The target was BolA-like protein 3.

Target sequence: MSTSCTCIGCISPLQRCLSTQTDGEVRIAKVLREKFPSASSLKVTDISGGCGAMYEIHIESSEFQGKKTVQQHQLVNQALKEEIQGMHGLRIFTGVPNQ

Starting nanobody, numbered sequentially along the chain: QVQLQESGGGLVQAGGSLRLSCAASGSIYRINYMGWYRQAPGKEREFVAGIIYFGITKYADSVKGRFTISRDNAKNTVYLQMNSLKPEDTAVYYCAVRASENEFYFEMGPRGMDYWGQGTQVTVSS

The predicted pose of the binder on its target:
Amino acid sequence: MSTSCTCIGCISPLQRCLSTQTDGEVRIAKVLREKFPSASSLKVTDISGGCGAMYEIHIESSEFQGKKTVQQHQLVNQALKEEIQGMHGLRIFTGVPNQ
Amino acid sequence: QVQLQESGGGLVQAGGSLRLSCAASGSIYRINYMGWYRQAPGKEREFVAGIIYFGITKYADSVKGRFTISRDNAKNTVYLQMNSLKPEDTAVYYCAVRASENEFYFEMGPRGMDYWGQGTQVTVSS
């Protein structure tokens, strides 16, 4: 991965790279795959225009079956405990795979 | 509807300590993020410290190492222990919360908060 979009302060969303994930997105996704190896769906998006300040996460895993939404969110937060320290914001959606 | 009530403010000498409390009441559902903000005369309200529902804490650089935020989820109460106080810490301190129904969400900026307390004055004399 030799080329990536970068964000410096108030950079416009139009400078967001469309062809590759940011380093932060890749790192967060790697942590989540390690913690939830059976995840059926995982998407990590830098919602701060590539600055690494804010992320949105969608994750579906059978590990969430039988758990209330707050418990599902707790599992994801525990997995990202270190990464959250550097974030200015975070949005998490969890789900149980259909079927 | 959530109501927030701060307490614990007052006058203290430089180097002293205060403990602020903020109790949440009303139509309370999951509160993902609780935070303390402060506003000095003539200045904009600024972030001081925040705590995520699961105990993860964040601090402004100016207070790190001196202030400690904690929460009691059973009481829907957040605390701010303020040690080694400086005259520069003089401000009205507000607590604020971010609540969510179907997602986990937090954001450190004051514009992302859903409910605010009325504030408690902290004055640090030199």
């Amino acid at each position: 991965m030799s080329t990536s979009c970068t964000c410096i302060g108030c950079i416009s969303p139009l400078q967001r790279c469309l062809s590759t994930q940011t380093d932060g997105e890749v790192r967060i996704a790697k942590v989540l795959r390690e913690k939830f190896p059976s995840a059926s769906s995982l998407k990590v998006t830098d919602i701060s225009g590539g600055c690494g300040a804010m992320y949105e996460i969608h994750i579906e895993s059978s590990e969430f079956q039988g758990k209330k939404t707050v418990q599902q969110h707790q599992l994801v937060n525990q997995a990202l405990k270190e990464e959250i320290q550097g974030m200015h914001g975070l949005r998490i959606f969890t789900g149980v795979p259909n079927q | 509807q959530v109501q927030l009530q701060e307490s614990g403010g007052g006058l203290v000498q430089a180097g002293g300590s205060l403990r602020l409390s903020c109790a949440a009441s009303g139509s309370i559902y999951r509160i993902n993020y609780m935070g303390w903000y402060r506003q000095a005369p003539g200045k904009e309200r600024e972030f001081v410290a925040g705590i995520i529902y699961f105990g993860i804490t964040k601090y402004a650089d100016s207070v790190k190492g001196r202030f400690t935020i904690s929460r009691d989820n059973a009481k829907n109460t957040v605390y701010l222990q303020m040690n080694s106080l400086k005259p520069e810490d003089t401000a009205v301190y507000y607590c604020a919360v971010r609540a969510s129904e179907n997602e986990f969400y937090f954001e450190m900026g004051p514009r992302g908060m859903d409910y605010w307390g009325q504030g408690t004055q902290v004055t640090v004399s030199s």

Every structure and binding outcome here was predicted by computation, not measured.

## Variant 1: N102T and F104Y

When N102T and F104Y were introduced into CDR3, the predicted complex was weaker. F104 had rested against target H73, N77 and I92, with a backbone hydrogen bond to I92. Tyrosine lost that bond and the N77 contact, and binder I56 lost target K81. Position 102 only grazed the target either way. We could not assign the loss to either replacement alone, and the starting nanobody remained our working design.

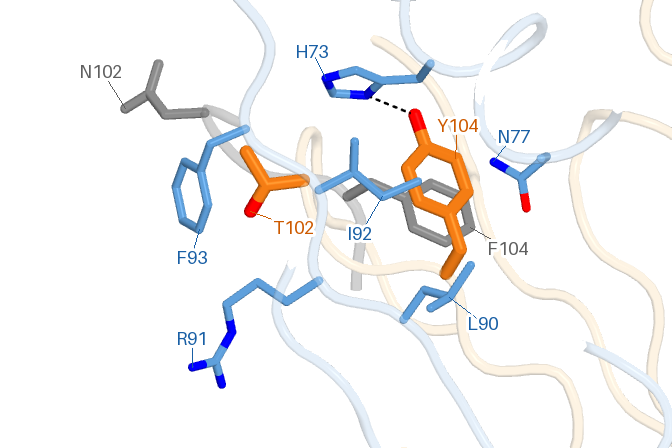
F104Y and N102T near target H73, N77 and I92, with old side chains gray and overlaid on the new pose, new ones orange and target residues blue. In every panel, a dashed line is a polar contact in that particular model; the discussion ignores those that don't recur across predictions.

## Variant 2: F104V

Taken on its own, F104V was predicted to disfavor binding strongly. No reliable bound arrangement emerged. Phenylalanine had spanned the gap from the target's helix, at H73 and N77, to its strand at I92, and valine was probably too short to do so.

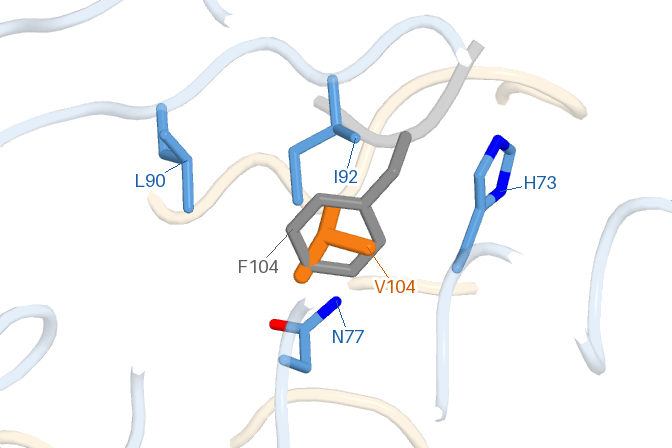
F104V overlaid on the earlier pose, beside target H73, N77, L90 and I92.

## Variant 3: K58L and F104Y

In the presence of K58L and F104Y, predicted binding was enhanced. In CDR2, K58 had hydrogen-bonded to the target backbone at I84, Q85 and M87, whereas leucine simply lay against I84 and Q85. This time Y104 kept all of phenylalanine's contacts, adding target L90 and a hydrogen bond to N77. Binder E103 stopped packing against target R91 and F93, though its salt bridge to R91 survived.

The new hydrogen bond may have helped, but neither replacement was tested alone. Both entered the working design.

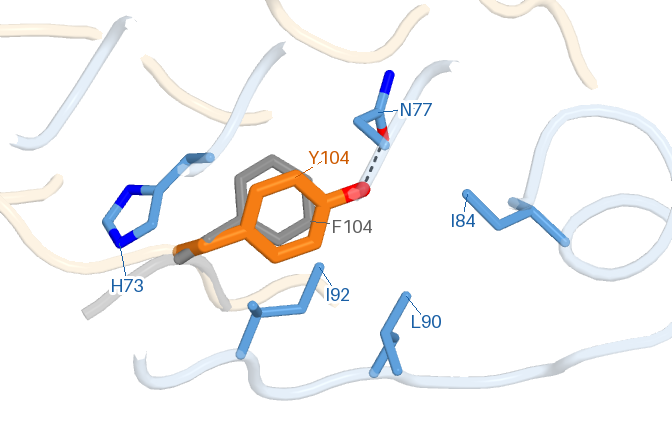
F104Y with target H73, N77, I84, L90 and I92.

## Variant 4: I56R

I56R appeared highly detrimental to predicted binding. This CDR2 isoleucine had sat against N77, K81 and I84 on the target's helical surface, and with arginine the complex could not be placed with any certainty. A long, positive side chain plausibly suited neither the hydrophobic I84 nor the positive K81.

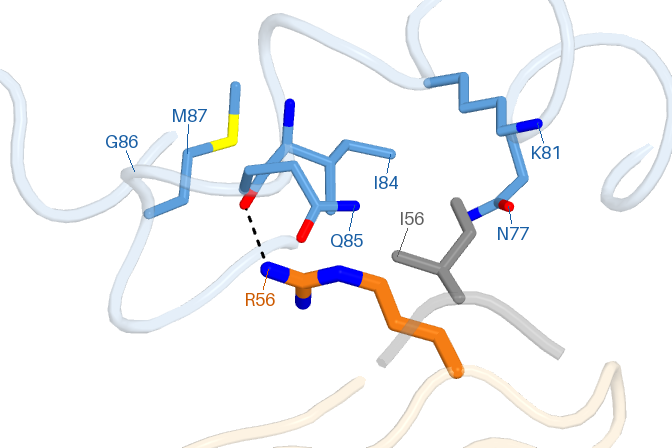
I56R beside target N77, K81, I84 and Q85.

## Variant 5: F106L

With F106L, predicted affinity fell far below that of the working design. In CDR3, F106 had contacted target I84, G89 and L90, pairing backbone to backbone with L90. Leucine left no dependable pose, which suggested that hydrophobicity was insufficient without the ring's size and flat shape.

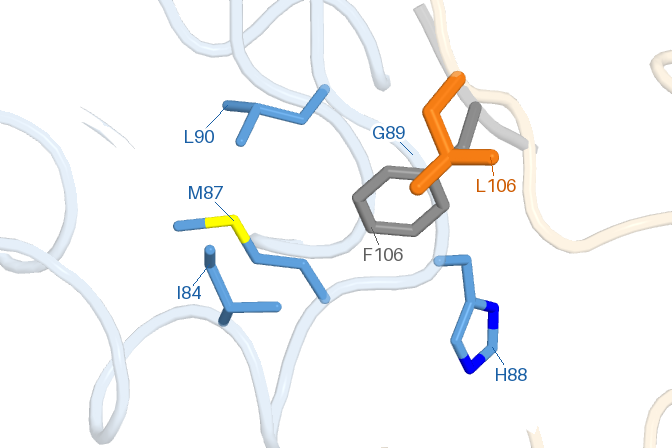
F106L among target I84, M87, H88, G89 and L90.

## Variant 6: F106E and E107S

When F106E and E107S were introduced, the modelled complex was much weaker. It had no well-defined pose. Glutamate put a charge where the ring had met target I84 and L90, while serine shortened the side chain that had touched target M54. Having seen F106L, we could suspect position 106, but the effect of E107S remained unknown.

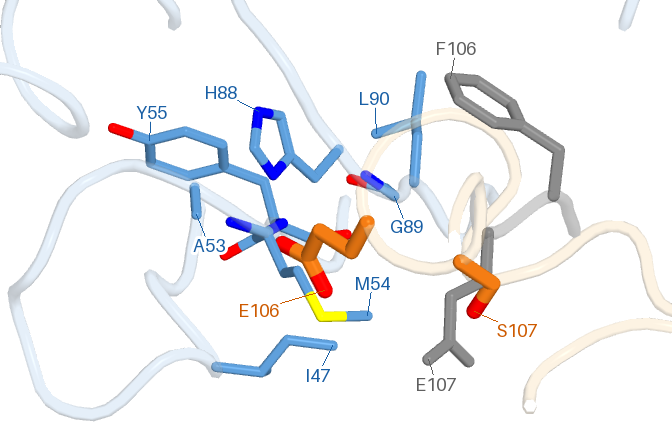
F106E and E107S overlaid on the earlier pose, near target M54, H88, G89 and L90.

## Variant 7: E103N

Taken alone, E103N was predicted to disfavor binding sharply. The CDR3 glutamate had formed a salt bridge with target R91, which neutral asparagine could not make, and the variant found no convincing placement. Losing the negative charge was the likely cause, although asparagine is also shorter.

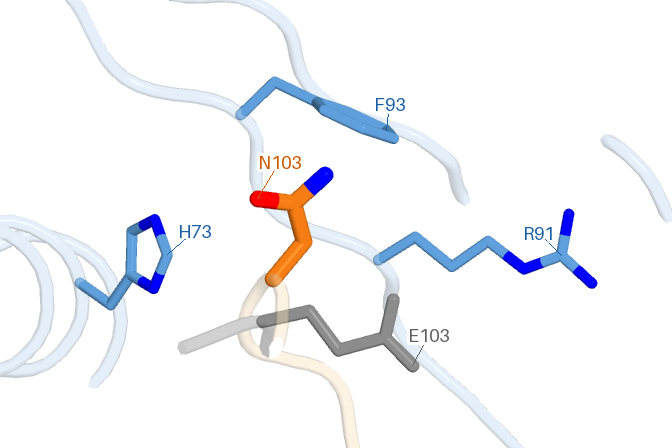
E103N near target H73, R91 and F93.

## Variant 8: Y53F

In the presence of Y53F, predicted binding was essentially unaffected. Either ring at this CDR2 position leaned on target V70, so the hydroxyl seemed dispensable. The working design kept its tyrosine.

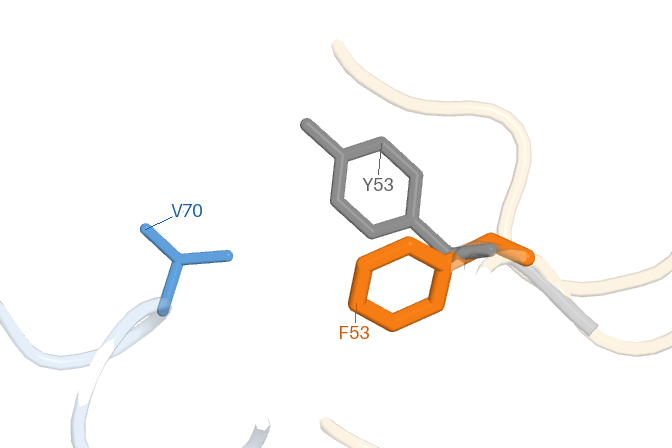
Y53F beside target V70.

## Variant 9: F54S and F106L

Together, F54S and F106L appeared very damaging to predicted binding. In CDR2, F54 had covered target V70, Q74 and N77, a stretch of helix that little serine could hardly span. No trustworthy pose emerged, but F106L had already done that by itself, so we learned little about position 54.

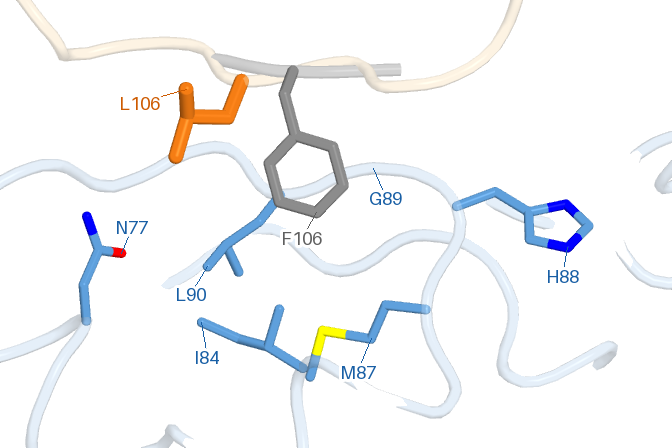
F106L with target N77, I84, M87 and L90.

## Variant 10: G109H

With G109H, predicted affinity improved over the working design. Neither glycine nor histidine at this CDR3 position made lasting contact with the target, so contacts did not explain the gain. Replacing a flexible glycine might have steadied the loop, but that was conjecture. H109 was carried forward.

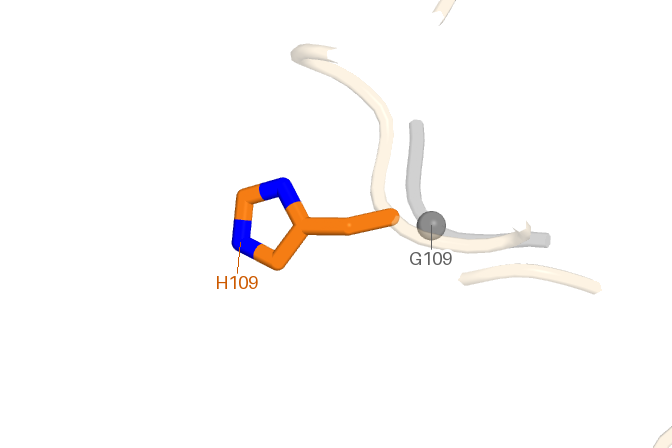
G109H, with no target residue close enough to be drawn.

## Variant 11: F54V and M108R

When F54V and M108R were introduced, the predicted complex was about as tight as before. Valine kept target Q74 and N77 but gave up V70 and H73. In CDR3, arginine preserved methionine's packing and backbone bond with target H88, and added hydrogen bonds to the target backbone at Q85 and M87. Binder I56 also picked up target N77, and Y104 picked up target R91. Gains may have offset losses, or both replacements may have mattered little. Neither was kept.

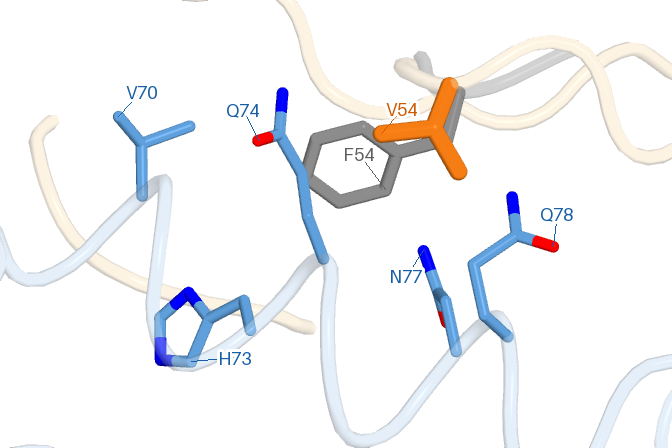
F54V against target V70, H73, Q74 and N77.

## Variant 12: L58Q

On its own, L58Q was predicted to favor binding. Leucine had only touched target I84 and Q85. Glutamine still touched Q85 and restored the hydrogen bonds to the backbone of I84, Q85 and M87 that the original lysine had made. Exposed backbone carbonyls near a helix end welcome such donors, which may explain the gain.

Elsewhere, binder R30 gained a hydrogen bond to target H73, I56 reached target Q85, and F106 reached target M87. Q58 joined the working design.

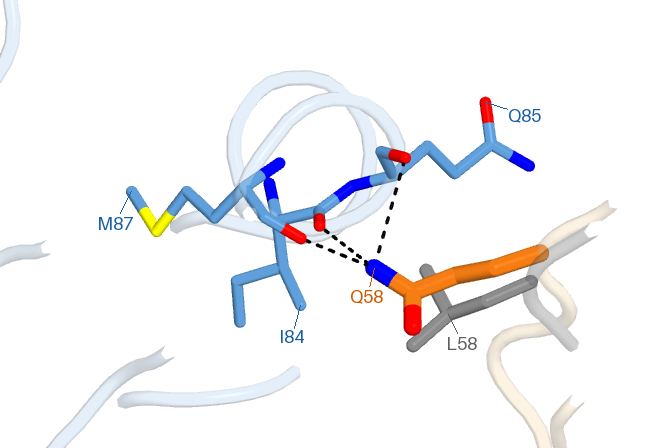
L58Q beside target I84, Q85 and M87.

## Variant 13: Y104V

In the presence of Y104V, predicted binding was greatly diminished. Tyrosine had nestled among target H73, N77, L90 and I92, hydrogen-bonding to N77 and the I92 backbone. Valine again yielded no reliable pose, reinforcing the idea that this site needed a ring's reach.

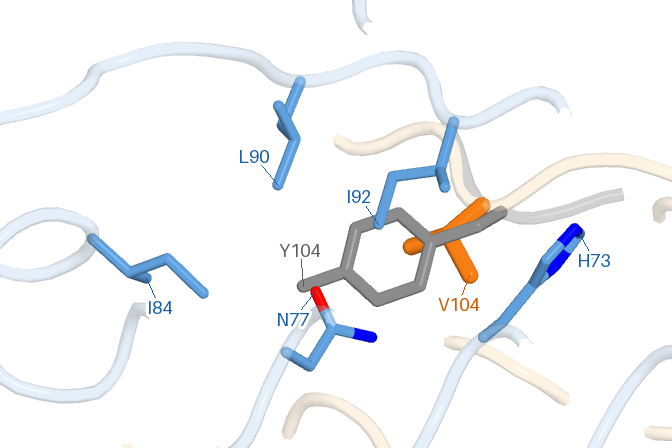
Y104V among target H73, N77, L90 and I92.

## Variant 14: Y104W

Y104W appeared severely detrimental to predicted binding. Tryptophan retained target H73, N77 and I92, including the backbone bond, but lost L90 and the hydrogen bond to N77. Binder Q58 also lost its bond to target Q85, and binder N102 left target T69. Binder R98 moved away from the like-charged target R91, evidently without compensating. The larger ring probably fitted poorly and shifted its neighbors.

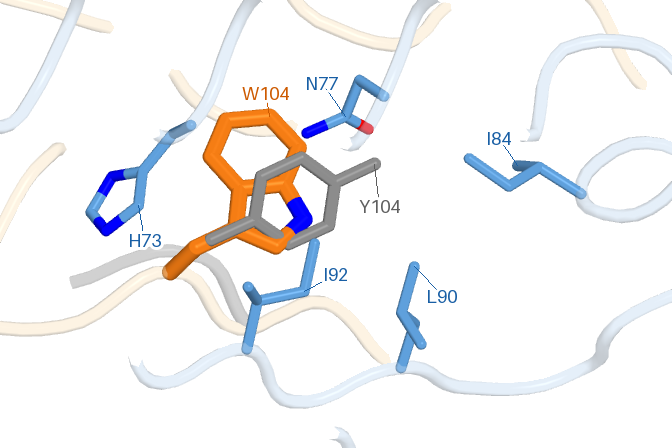
Y104W among target H73, N77, L90 and I92.

## Variant 15: F106Y

With F106Y, predicted affinity dropped far below that of the working design. Tyrosine held on to target G89 and L90, backbone bond included, but lost I84, M87 and H88. Binder Q58 let go of target Q85, and R98 again withdrew from target R91. This largely nonpolar site seemed unable to accommodate an added hydroxyl.

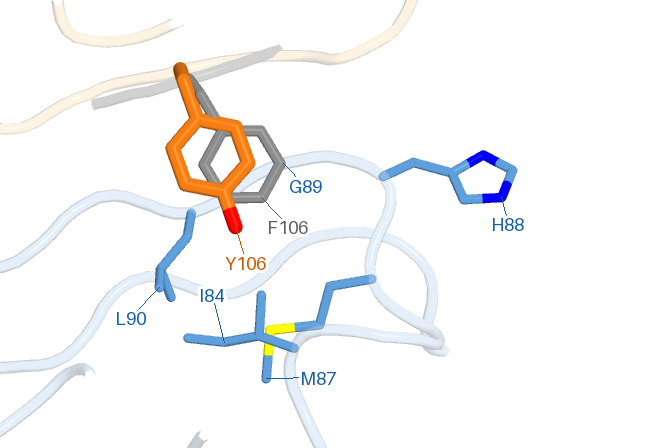
F106Y among target I84, M87, H88, G89 and L90.

## Variant 16: Y105F

When Y105F was introduced, the predicted complex was hardly different. Both rings at this CDR3 position lay against target R91, suggesting that the hydroxyl contributed little. Binder N102 lost its contact with target T69 at no evident cost. We kept Y105.

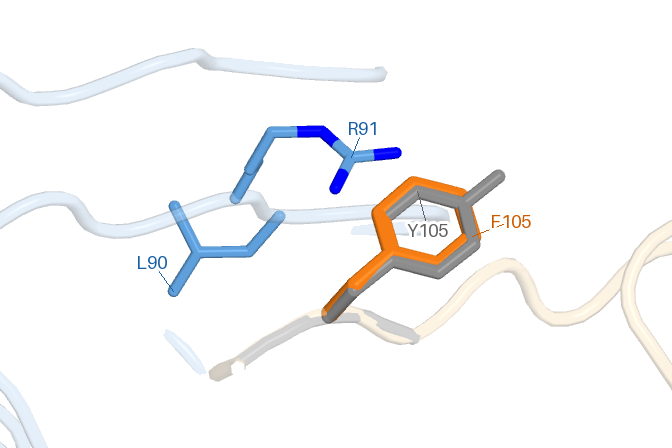
Y105F beside target L90 and R91.

## Variant 17: T57E

Taken on its own, T57E was predicted to be roughly neutral for binding. Threonine and glutamate at this CDR2 position both merely brushed target Q85, so the new charge apparently had little to engage. T57 stayed.

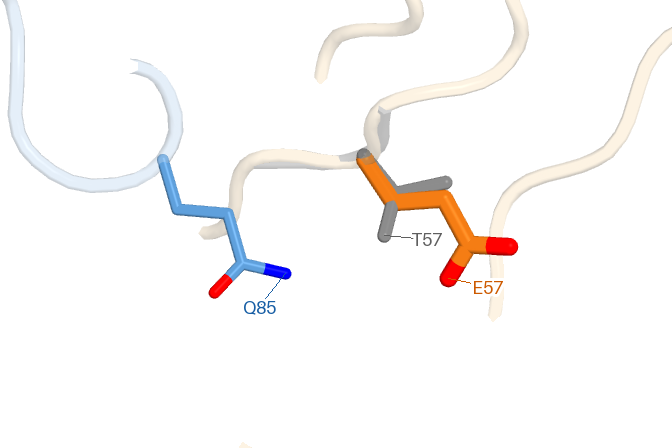
T57E near target Q85.

## What the predictions favored

The best design was variant 12, which carried K58Q, F104Y and G109H and was predicted to bind far better than the starting nanobody.

Final sequence: QVQLQESGGGLVQAGGSLRLSCAASGSIYRINYMGWYRQAPGKEREFVAGIIYFGITQYADSVKGRFTISRDNAKNTVYLQMNSLKPEDTAVYYCAVRASENEYYFEMHPRGMDYWGQGTQVTVSS

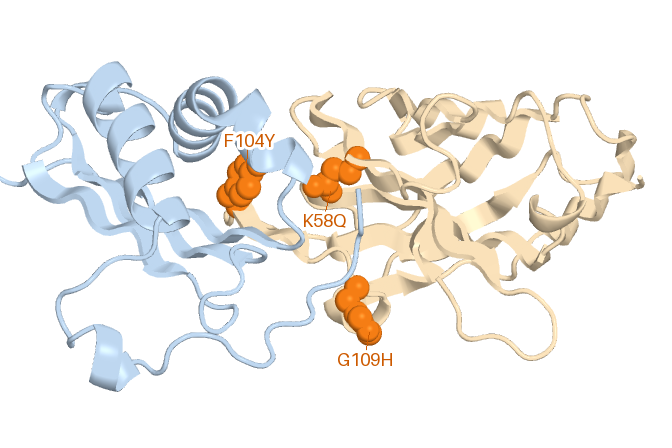
The final complex, with the target pale blue, the binder pale orange and the side chains that differ from the start as orange spheres.

The predictions favored a CDR3 that paired its backbone with target H88, L90 and I92 and presented two closely fitted rings. Binder position 104 suited phenylalanine or tyrosine, the latter able to hydrogen-bond to target N77. At 106, against target I84 and L90, only phenylalanine served among the residues tried. Glutamate at 103 was preferred to asparagine, although its salt bridge to target R91 was not among the final model's contacts. Histidine beat glycine at 109 for reasons that stayed unclear.

In CDR2, the predictions favored a compact hydrophobic residue at 56, against target K81 and I84, and a hydrogen-bond donor such as glutamine at 58, facing the target backbone. The hydroxyls at binder positions 53 and 105 appeared optional, and 57 tolerated a negative charge. The replacements to avoid, by these predictions, were arginine at 56, asparagine at 103, valine or tryptophan at 104, and leucine, tyrosine or probably glutamate at 106.